# Shaping a minibinder against Speedy/RINGO family member C

A tryptophan sat on a helix of the target, with leucine and methionine side chains nearby and an arginine one turn away. This mix of greasy and charged surface belonged to Speedy/RINGO cell cycle regulator family member C, from Boreoeutheria, and a 67-residue minibinder met it with two helices.

Target sequence: KKEEEEEEEEEEEEEEEEGEKEKEKEKEKEKKKKKKKKKKKKKKKKKKVTPEHLELRALLRLLEHSCLQEFLARDPCFQISDKYLLAMVLVYFRRANLKLSEYTCSNLFLALYLANDMEEDLEEAKCMIFPWALGEGWHSQVADFLRQRDKLWARMGFRALVSRRGCEKVMAMEPSQWAWTREQCPHH

Starting binder: MTKEEIIEELRELIYESKFLIRKYETDIYERIAEGLGNSPIVIKNKKEIKALREIIVKLKEAIKLLE

Here is the predicted structure of the unmutated complex.
């Protein structure tokens, strides 16, 4: 213990002799680091698009696909595809670490079904998803669809709850988007 | 136990109830795919889902009273 303290003191004295020269070197190094950080900050500020914006835009492009637009039009009261449920889909895609290439109609329907599982009390309404997700002969495919939903849920670390604030943070990224005008009918 | 701690426990019970509903749902649709959709176990599992949904409604009401 005393020997360790004496060794530290000797090291400090040797550093003091070199320290005046190193102090000027470190000041220049810190100035260069600050300039690099400022340049990186300016470069980031000039970039309008963050990774989170790319994810949102990928979801919106997916939703604008003709097959999904037809589905979304068939939910006129926005019962199973309102703005909160669509925001939850993006949160699920992020929690599952989906690559942008995995932003597909199939994964959207799985995530939307799971979002309806978590937020809606009516079991029958979400079953509207099956014909659109699975096509003709969908009855025989529902078991596999539900197994794939379970895989998505597991991939998310079983974190399917999304707060209202979490959904609103998604919407606030681009608040003028058409998806956020989809408000559920006020009456049930 | 604080009000906030009670609310969090109720939310966890809601989530566990939804997890059980999903498990029953998957089992039901597997049996439907096998042509067994009218079996007694499918009927029983549908009743279990209904009971769990009623429990969730009551848990949500309890949370509202505490907020």
């Amino acid at each position: 213990k005393k020997e360790e303290e004496e060794e530290e003191e000797e090291e400090e004295e040797e550093e003091e002799e070199e320290g005046e020269k190193e102090k000027e070197k470190e000041k220049e190094k810190e100035k260069k680091k600050k300039k690099k950080k400022k340049k990186k900050k300016k470069k980031k500020k000039k970039k309008k698009v963050t990774p989170e914006h790319l994810e949102l835009r990928a979801l919106l492009r997916l939703l604008e696909h003709s097959c999904l637009q037809e589905f979304l039009a068939r939910d006129p009261c926005f019962q199973i595809s309102d703005k909160y449920l669509l925001a939850m889909v993006l949160v699920y895609f992020r929690r599952a670490n989906l690559k942008l290439s995995e932003y597909t109609c199939s994964n959207l329907f799985l995530a939307l079904y799971l979002a309806n599982d978590m937020e809606e009390d009516l079991e029958e309404a979400k079953c509207m998803i099956f014909p659109w997700a699975l096509g003709e002969g969908w009855h025989s495919q529902v078991a596999d669809f539900l197994r794939q939903r379970d895989k998505l849920w597991a991939r998310m670390g079983f974190r399917a709850l999304v707060s209202r604030r979490g959904c609103e943070k998604v919407m606030a990224m681009e608040p003028s988007q058409w998806a956020w005008t989809r408000e559920q009918c006020p009456h049930h | 136990m604080t009000k906030e701690e009670i609310i969090e426990e109720l939310r966890e019970l809601i989530y566990e109830s939804k997890f059980l509903i999903r498990k029953y749902e998957t089992d039901i649709y597997e049996r439907i795919a096998e042509g067994l959709g009218n079996s007694p176990i499918v009927i029983k599992n549908k009743k279990e889902i209904k009971a769990l949904r009623e429990i969730i409604v009551k848990l949500k009401e309890a949370i509202k009273l505490l907020e």

All structures and binding effects described here were predicted by computation, and none was measured. The binder's first helix supplied most of the interface, running past the target's Met118, Trp153, Arg149 and Leu146, while its second reached the target's Asp121 and Glu123. Every residue numbered above 100 belongs to the target. In each round, a script made swaps in the current lead, the best design up to that point.

## Round 1: Lys60→Tyr

Lys60→Tyr sharply reduced predicted binding. The lysine, on the binder's second helix, had formed a salt bridge with the target's Asp121, which a neutral tyrosine could not replace. The variant could not be placed reliably on the target, so blaming that bridge remained a guess.

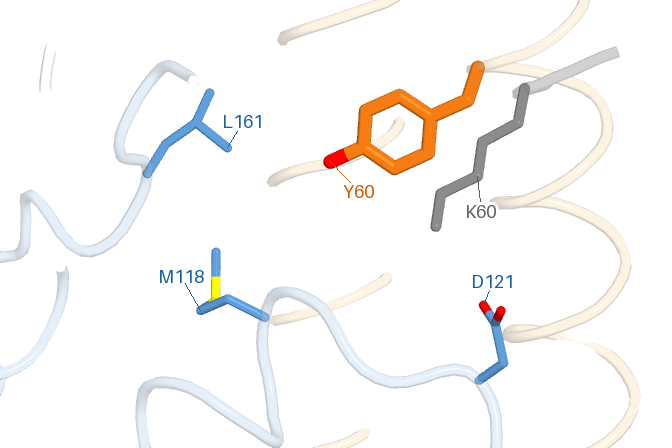
Lys60→Tyr, with the old side chain in gray, the new one in orange, and the target's Met118, Asp121 and Leu161 in blue. Dashes in these pictures mark polar contacts in a single prediction; a bond that most other predictions lack is treated as absent in the text.

## Round 2: Arg22→Met

With Arg22→Met, predicted binding improved greatly, and the variant became the current lead. The arginine, on the first helix, had rested against the target's Trp153 and Arg149, putting two positive charges close together. Methionine kept both contacts, reached Leu114 and made a backbone hydrogen bond to Arg149. Relief of repulsion and a better hydrophobic fit probably outweighed the packing lost between binder Tyr15 and Trp153.

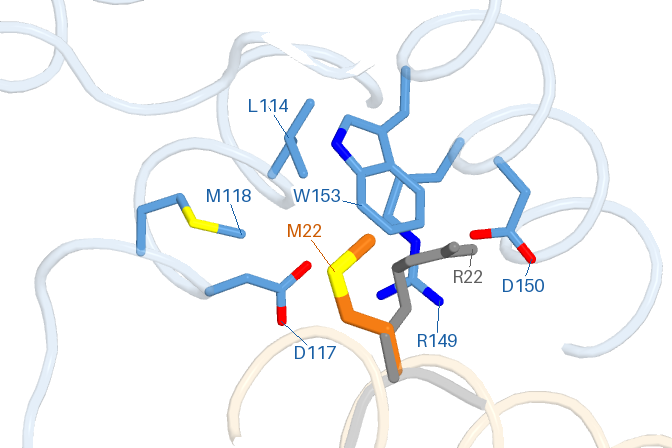
Arg22→Met among the target's Leu114, Met118, Arg149 and Trp153.

## Round 3: Tyr15→Trp

Tyr15→Trp reduced predicted binding. Earlier along the first helix, the tyrosine had lain against the target's Met118 and Leu161 while hydrogen bonding to Trp153 and the backbone of Phe158 and Ala160. Tryptophan retained only Leu161, although binder Met22 gained contact with Met118. The larger ring, lacking a hydroxyl, apparently could not serve those polar partners.

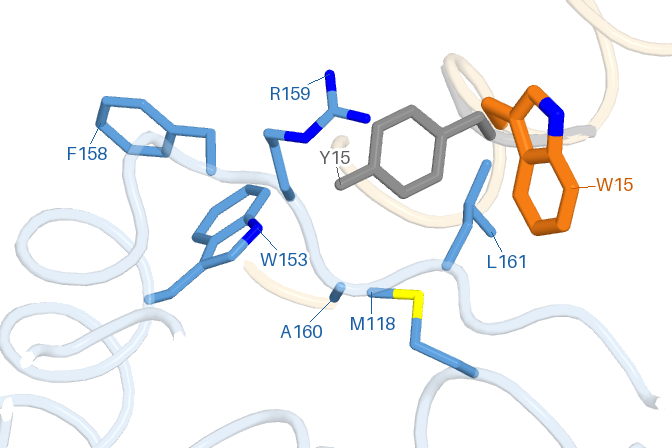
Tyr15→Trp beside the target's Met118, Trp153, Phe158, Ala160 and Leu161.

## Round 4: Glu25→His + Ala33→Ile

Predicted binding was greatly reduced by Glu25→His + Ala33→Ile. On the first helix, Glu25 had formed salt bridges with the target's Lys126 and Arg149, hydrogen bonded to Tyr113, and leaned on Tyr113 and Leu146. Histidine merely grazed Glu123 and Leu146. Further along, isoleucine met Ser140, whereas alanine had brushed Ala143. Losing the glutamate network seemed the likelier cause, but the swaps were not tested separately.

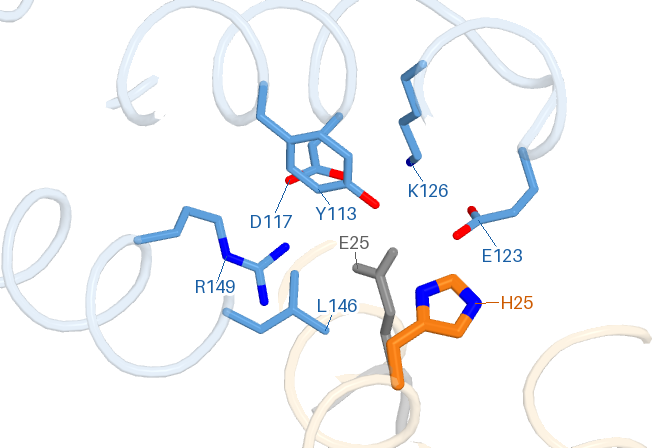
Glu25→His with the target's Tyr113, Glu123, Lys126, Leu146 and Arg149.

## Round 5: Lys18→Arg

Lys18→Arg left predicted binding essentially unchanged, and lysine stayed. At this first-helix position, either side chain lay along the target's Met118 and hydrogen bonded to its backbone, so one long, basic residue seemed to stand in for the other.

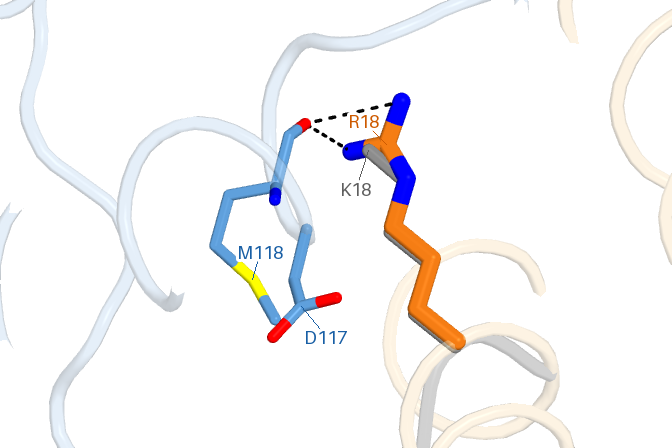
Lys18→Arg near the target's Asp117 and Met118, with the old binder laid onto the new pose.

## Round 6: Met22→Trp + Thr26→Ser

Together, Met22→Trp + Thr26→Ser reduced predicted binding by a wide margin. Tryptophan touched the same target residues as methionine but lost the backbone hydrogen bond to Arg149. One turn along, serine gave up threonine's hydrogen bonds to Arg149 and Asp150. The binder shifted, bringing its Phe19 against Met118 and breaking its Glu25 contacts with Tyr113 and Leu146. The bulky ring, the lost bonds or both could have been responsible.

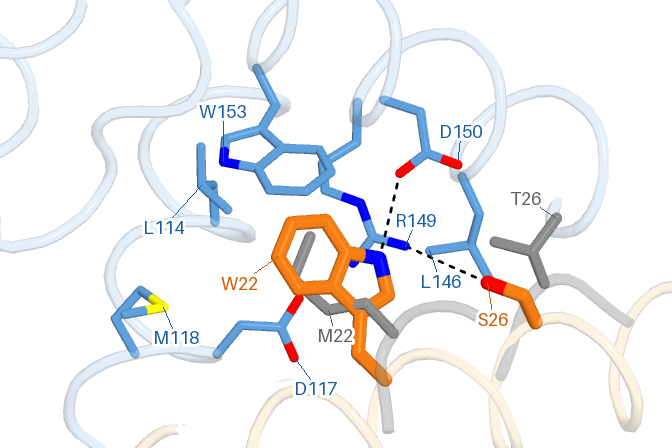
Met22→Trp + Thr26→Ser facing the target's Leu114, Leu146, Arg149, Asp150 and Trp153.

## Round 7: Glu25→Asp

After Glu25→Asp, predicted binding was reduced. Aspartate kept the salt bridge to the target's Lys126 and remained near the like-charged Asp117, but lost Arg149, Tyr113 and Leu146. Since the charge was the same, glutamate's extra methylene probably supplied the necessary reach.

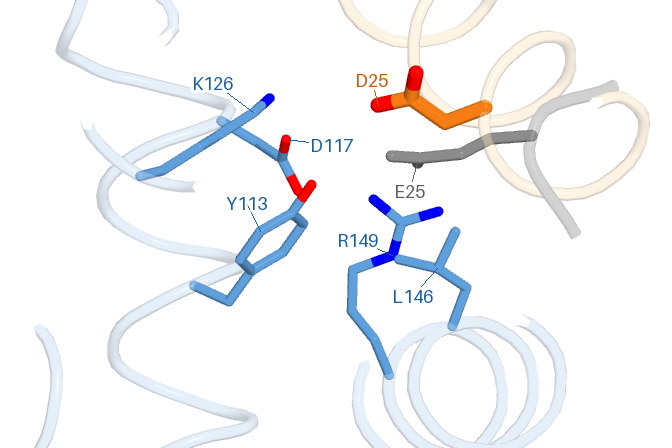
Glu25→Asp amid the target's Tyr113, Asp117, Lys126, Leu146 and Arg149.

## Round 8: Met22→Glu

Met22→Glu brought a large reduction in predicted binding. An acid might have been expected to pair with the target's Arg149, but the binder adopted a different pose. Glutamate hydrogen bonded to Trp153 and the Ala160 backbone and lay against Arg159 and Ala160. Taken with the arginine result, this suggested that the patch around Leu114 and Trp153 suited neither charge.

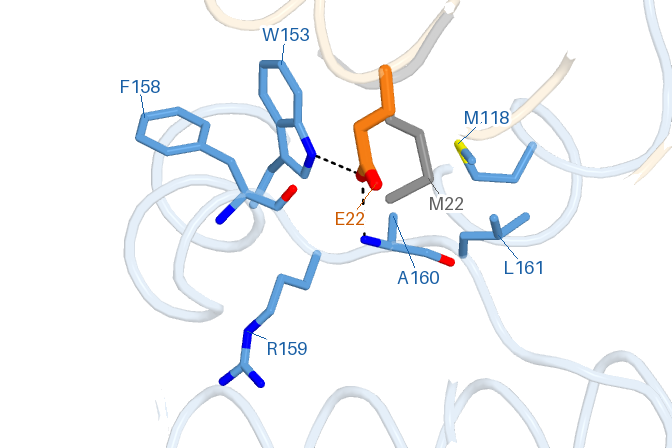
Met22→Glu near the target's Trp153, Arg159 and Ala160, with the old binder laid onto the new pose.

## Round 9: Phe19→Val

Phe19→Val improved predicted binding and joined Met22 in the current lead. Both side chains reached from the first helix to the target's Trp153, so the contacts did not explain the gain. A compact group may simply have been easier to fit beside the indole.

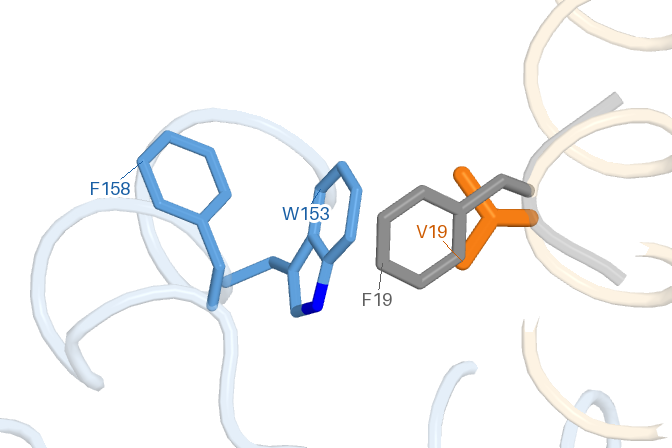
Phe19→Val beside the target's Trp153 and Phe158.

## Round 10: Lys18→Arg

Tried again with Val19 in place, Lys18→Arg left predicted binding about the same and was not kept. Arginine preserved the contacts with the target's Met118 and added a salt bridge to Asp121. Such pairs often yield little when water competes for both charges, which may have applied here.

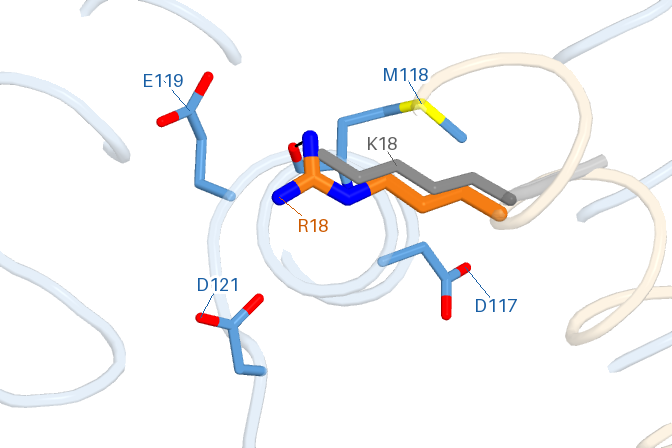
Lys18→Arg with the target's Asp117, Met118, Glu119 and Asp121.

## Round 11: Tyr15→Gln

Predicted binding was severely reduced by Tyr15→Gln. Glutamine held on to the target's Leu161 but lost the Met118 packing and the hydrogen bonds to Trp153 and the Phe158 backbone. Neither a flexible amide nor a larger aromatic had replaced tyrosine, suggesting that the site favored a ring and hydroxyl together.

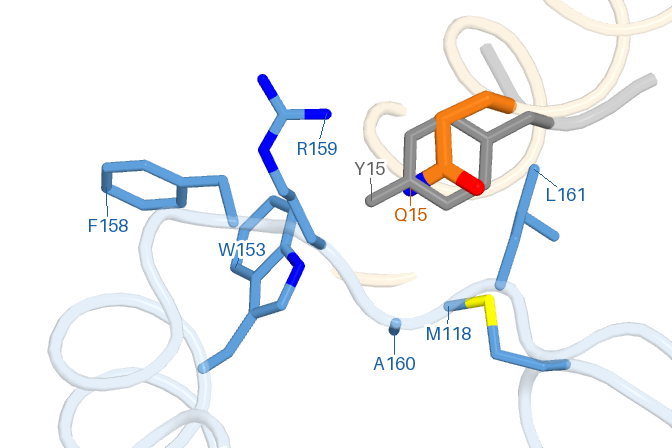
Tyr15→Gln alongside the target's Met118, Trp153, Phe158 and Leu161.

## Round 12: Arg53→Ala

Arg53→Ala made no appreciable difference to predicted binding, so the current lead stood. From the second helix, arginine had paired with the target's Glu123 and hydrogen bonded to the Asp121 backbone, but also sat near the positive Lys126. Alanine made no lasting contact, and binder Glu25 was no longer close to Glu123. Lost attractions and relieved repulsions may have cancelled.

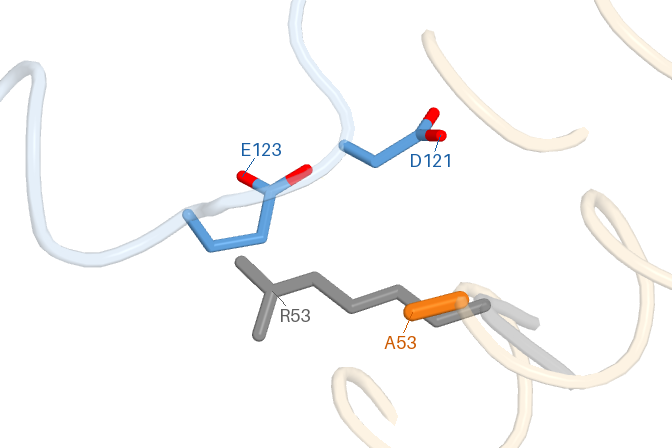
Arg53→Ala opposite the target's Asp121 and Glu123.

## Round 13: Glu25→Lys

The charge reversal Glu25→Lys reduced predicted binding. Lysine found a salt bridge with the target's Glu123 but abandoned Tyr113, Lys126, Leu146 and Arg149. The binder also lost Met22's backbone bond to Arg149 and Lys60's bridge to Asp121. The new ion pair apparently could not repay those losses.

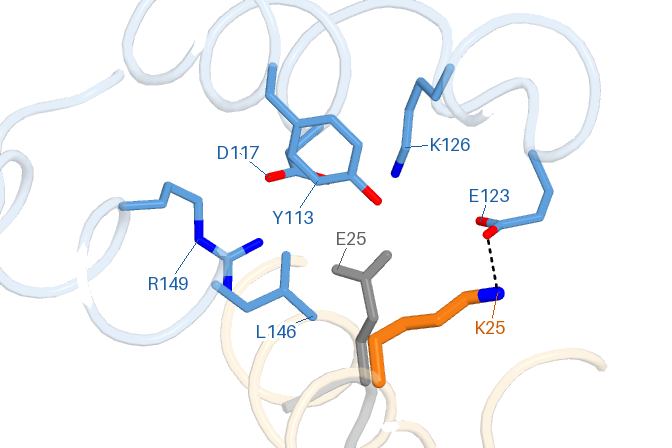
Glu25→Lys among the target's Tyr113, Glu123, Lys126 and Arg149.

## Round 14: Arg53→Asn

With Arg53→Asn, predicted binding was effectively unchanged, and arginine was retained. Asparagine offered a hydrogen bond to the target's Glu123 in place of the salt bridge. Like the alanine result, this implied that the position contributed little overall.

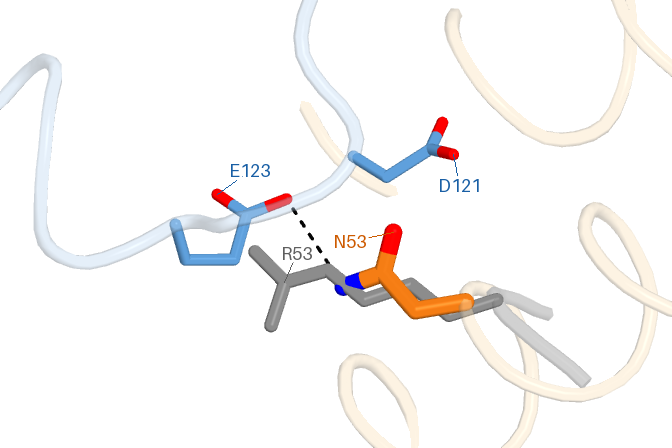
Arg53→Asn next to the target's Asp121 and Glu123.

## Round 15: Glu30→Gly

Predicted binding held roughly steady after Glu30→Gly, which was not carried forward. The first-helix glutamate had formed a salt bridge with the target's Arg147, whereas glycine only skimmed Ala143. That bridge therefore looked dispensable.

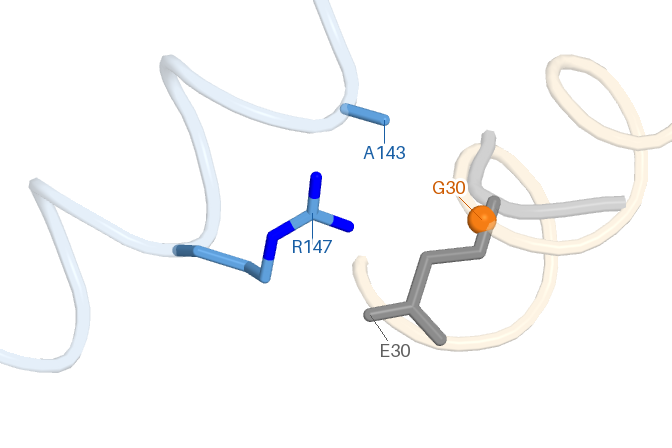
Glu30→Gly near the target's Ala143 and Arg147.

## Round 16: Tyr29→Asp

Tyr29→Asp strongly reduced predicted binding. At this first-helix position, aspartate still touched the target's Val142, Ala143 and Leu146, but it set a charge against nonpolar surface that a ring had covered, probably at a cost in desolvation. Binder Glu25 also lost its hold on Tyr113 and Leu146.

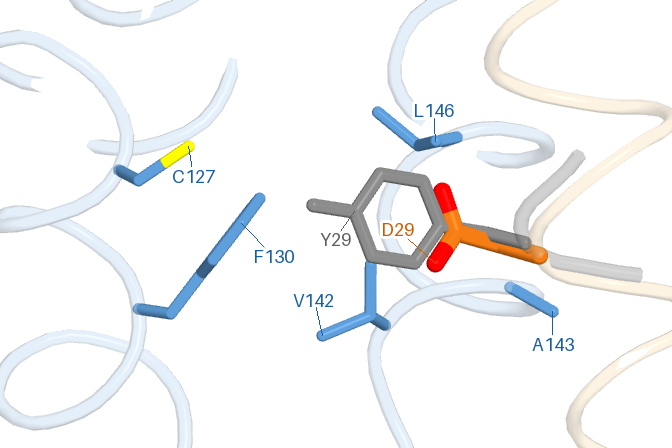
Tyr29→Asp facing the target's Phe130, Val142, Ala143 and Leu146.

## Round 17: Val19→Pro + Glu25→Gln

The pair Val19→Pro + Glu25→Gln reduced predicted binding. Proline kept valine's contact with the target's Trp153, while glutamine traded glutamate's network for hydrogen bonds to Glu123 and Arg149. Binder Lys18 gained a bond to the Asp117 backbone, but Tyr15 lost its Met118 packing and Trp153 bond. Proline may have distorted the helix, though its effect could not be separated from that of the missing charge.

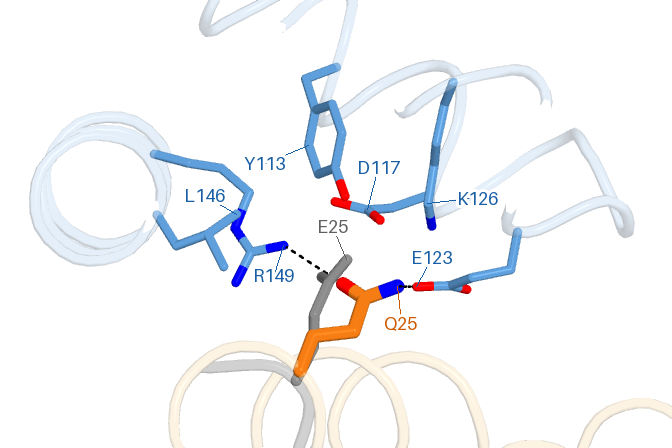
Glu25→Gln with the target's Tyr113, Glu123, Lys126 and Arg149.

## Round 18: Thr26→Arg + Tyr29→Trp

Thr26→Arg + Tyr29→Trp improved predicted binding, and both swaps entered the current lead. Arginine exchanged threonine's hydrogen bonds to the target's Arg149 and Asp150 for a salt bridge with Asp150. It kept the Leu146 contact and lay along Arg147 despite their shared charge. Tryptophan retained Val142, Ala143 and Leu146 and extended to Phe130 and His139. The ion pair, the broader aromatic cover or both could have produced the gain.

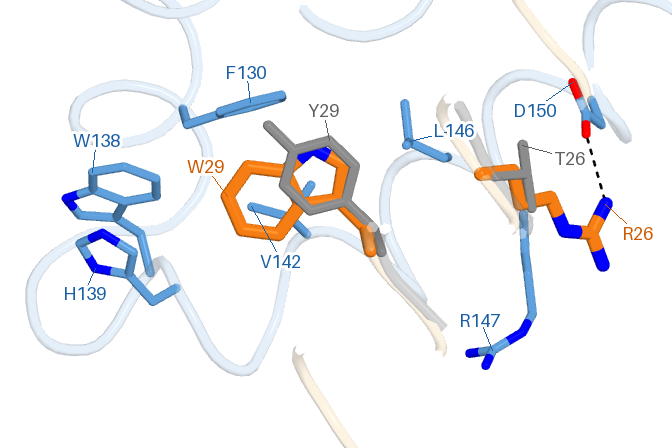
Thr26→Arg + Tyr29→Trp against the target's Phe130, His139, Val142, Leu146, Arg147 and Asp150.

## The resulting design: Phe19→Val + Arg22→Met + Thr26→Arg + Tyr29→Trp

The best design overall carried the swaps from rounds 2, 9 and 18. Its predicted binding was greatly improved over the start, and its interface was modelled with confidence.

Final binder: MTKEEIIEELRELIYESKVLIMKYERDIWERIAEGLGNSPIVIKNKKEIKALREIIVKLKEAIKLLE

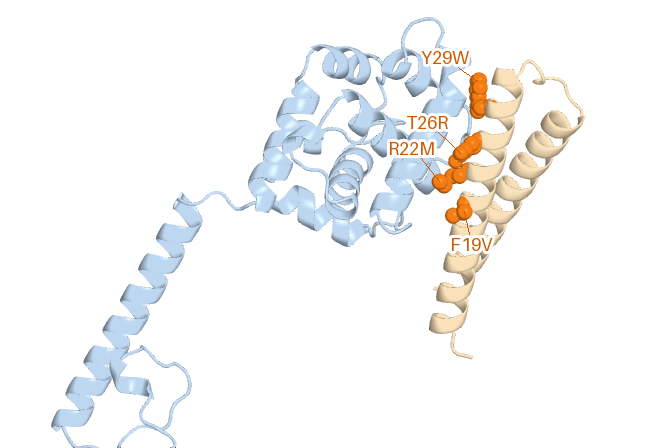
The whole final complex, with the target in pale blue, the binder in pale orange and the side chains that differ from the start as orange spheres.

## What this target wants from a binder

The predictions favored an interface carried by binder positions 15, 22, 25 and 29, along one face of the first helix. Position 15 did best with tyrosine, its ring against the target's Met118 and Leu161 and its hydroxyl available to Trp153 and the loop backbone. Position 22 favored flexible, uncharged methionine among Leu114, Arg149 and Trp153. At 25, glutamate had the charge and length to join Tyr113, Lys126 and Arg149, and at 29 a large aromatic suited the surface around Val142 and Leu146.

Around that core, valine was preferred to phenylalanine at 19, and arginine at 26 was favored in combination with Trp29, the only setting in which it was tried. Positions 18, 30 and 53 tolerated the swaps made there, while Lys60 looked worth keeping on the evidence of one poorly placed variant.

The predictions argued against charge at 22, an acid at 29, replacing Tyr15, and shortening Glu25 or reversing its charge. Tryptophan at 22 and proline at 19 were suspect, though each appeared only in a paired swap. Overall, the models favored well-fitted hydrophobic contacts and an intact polar network, and gaining or losing an outlying salt bridge often made little difference.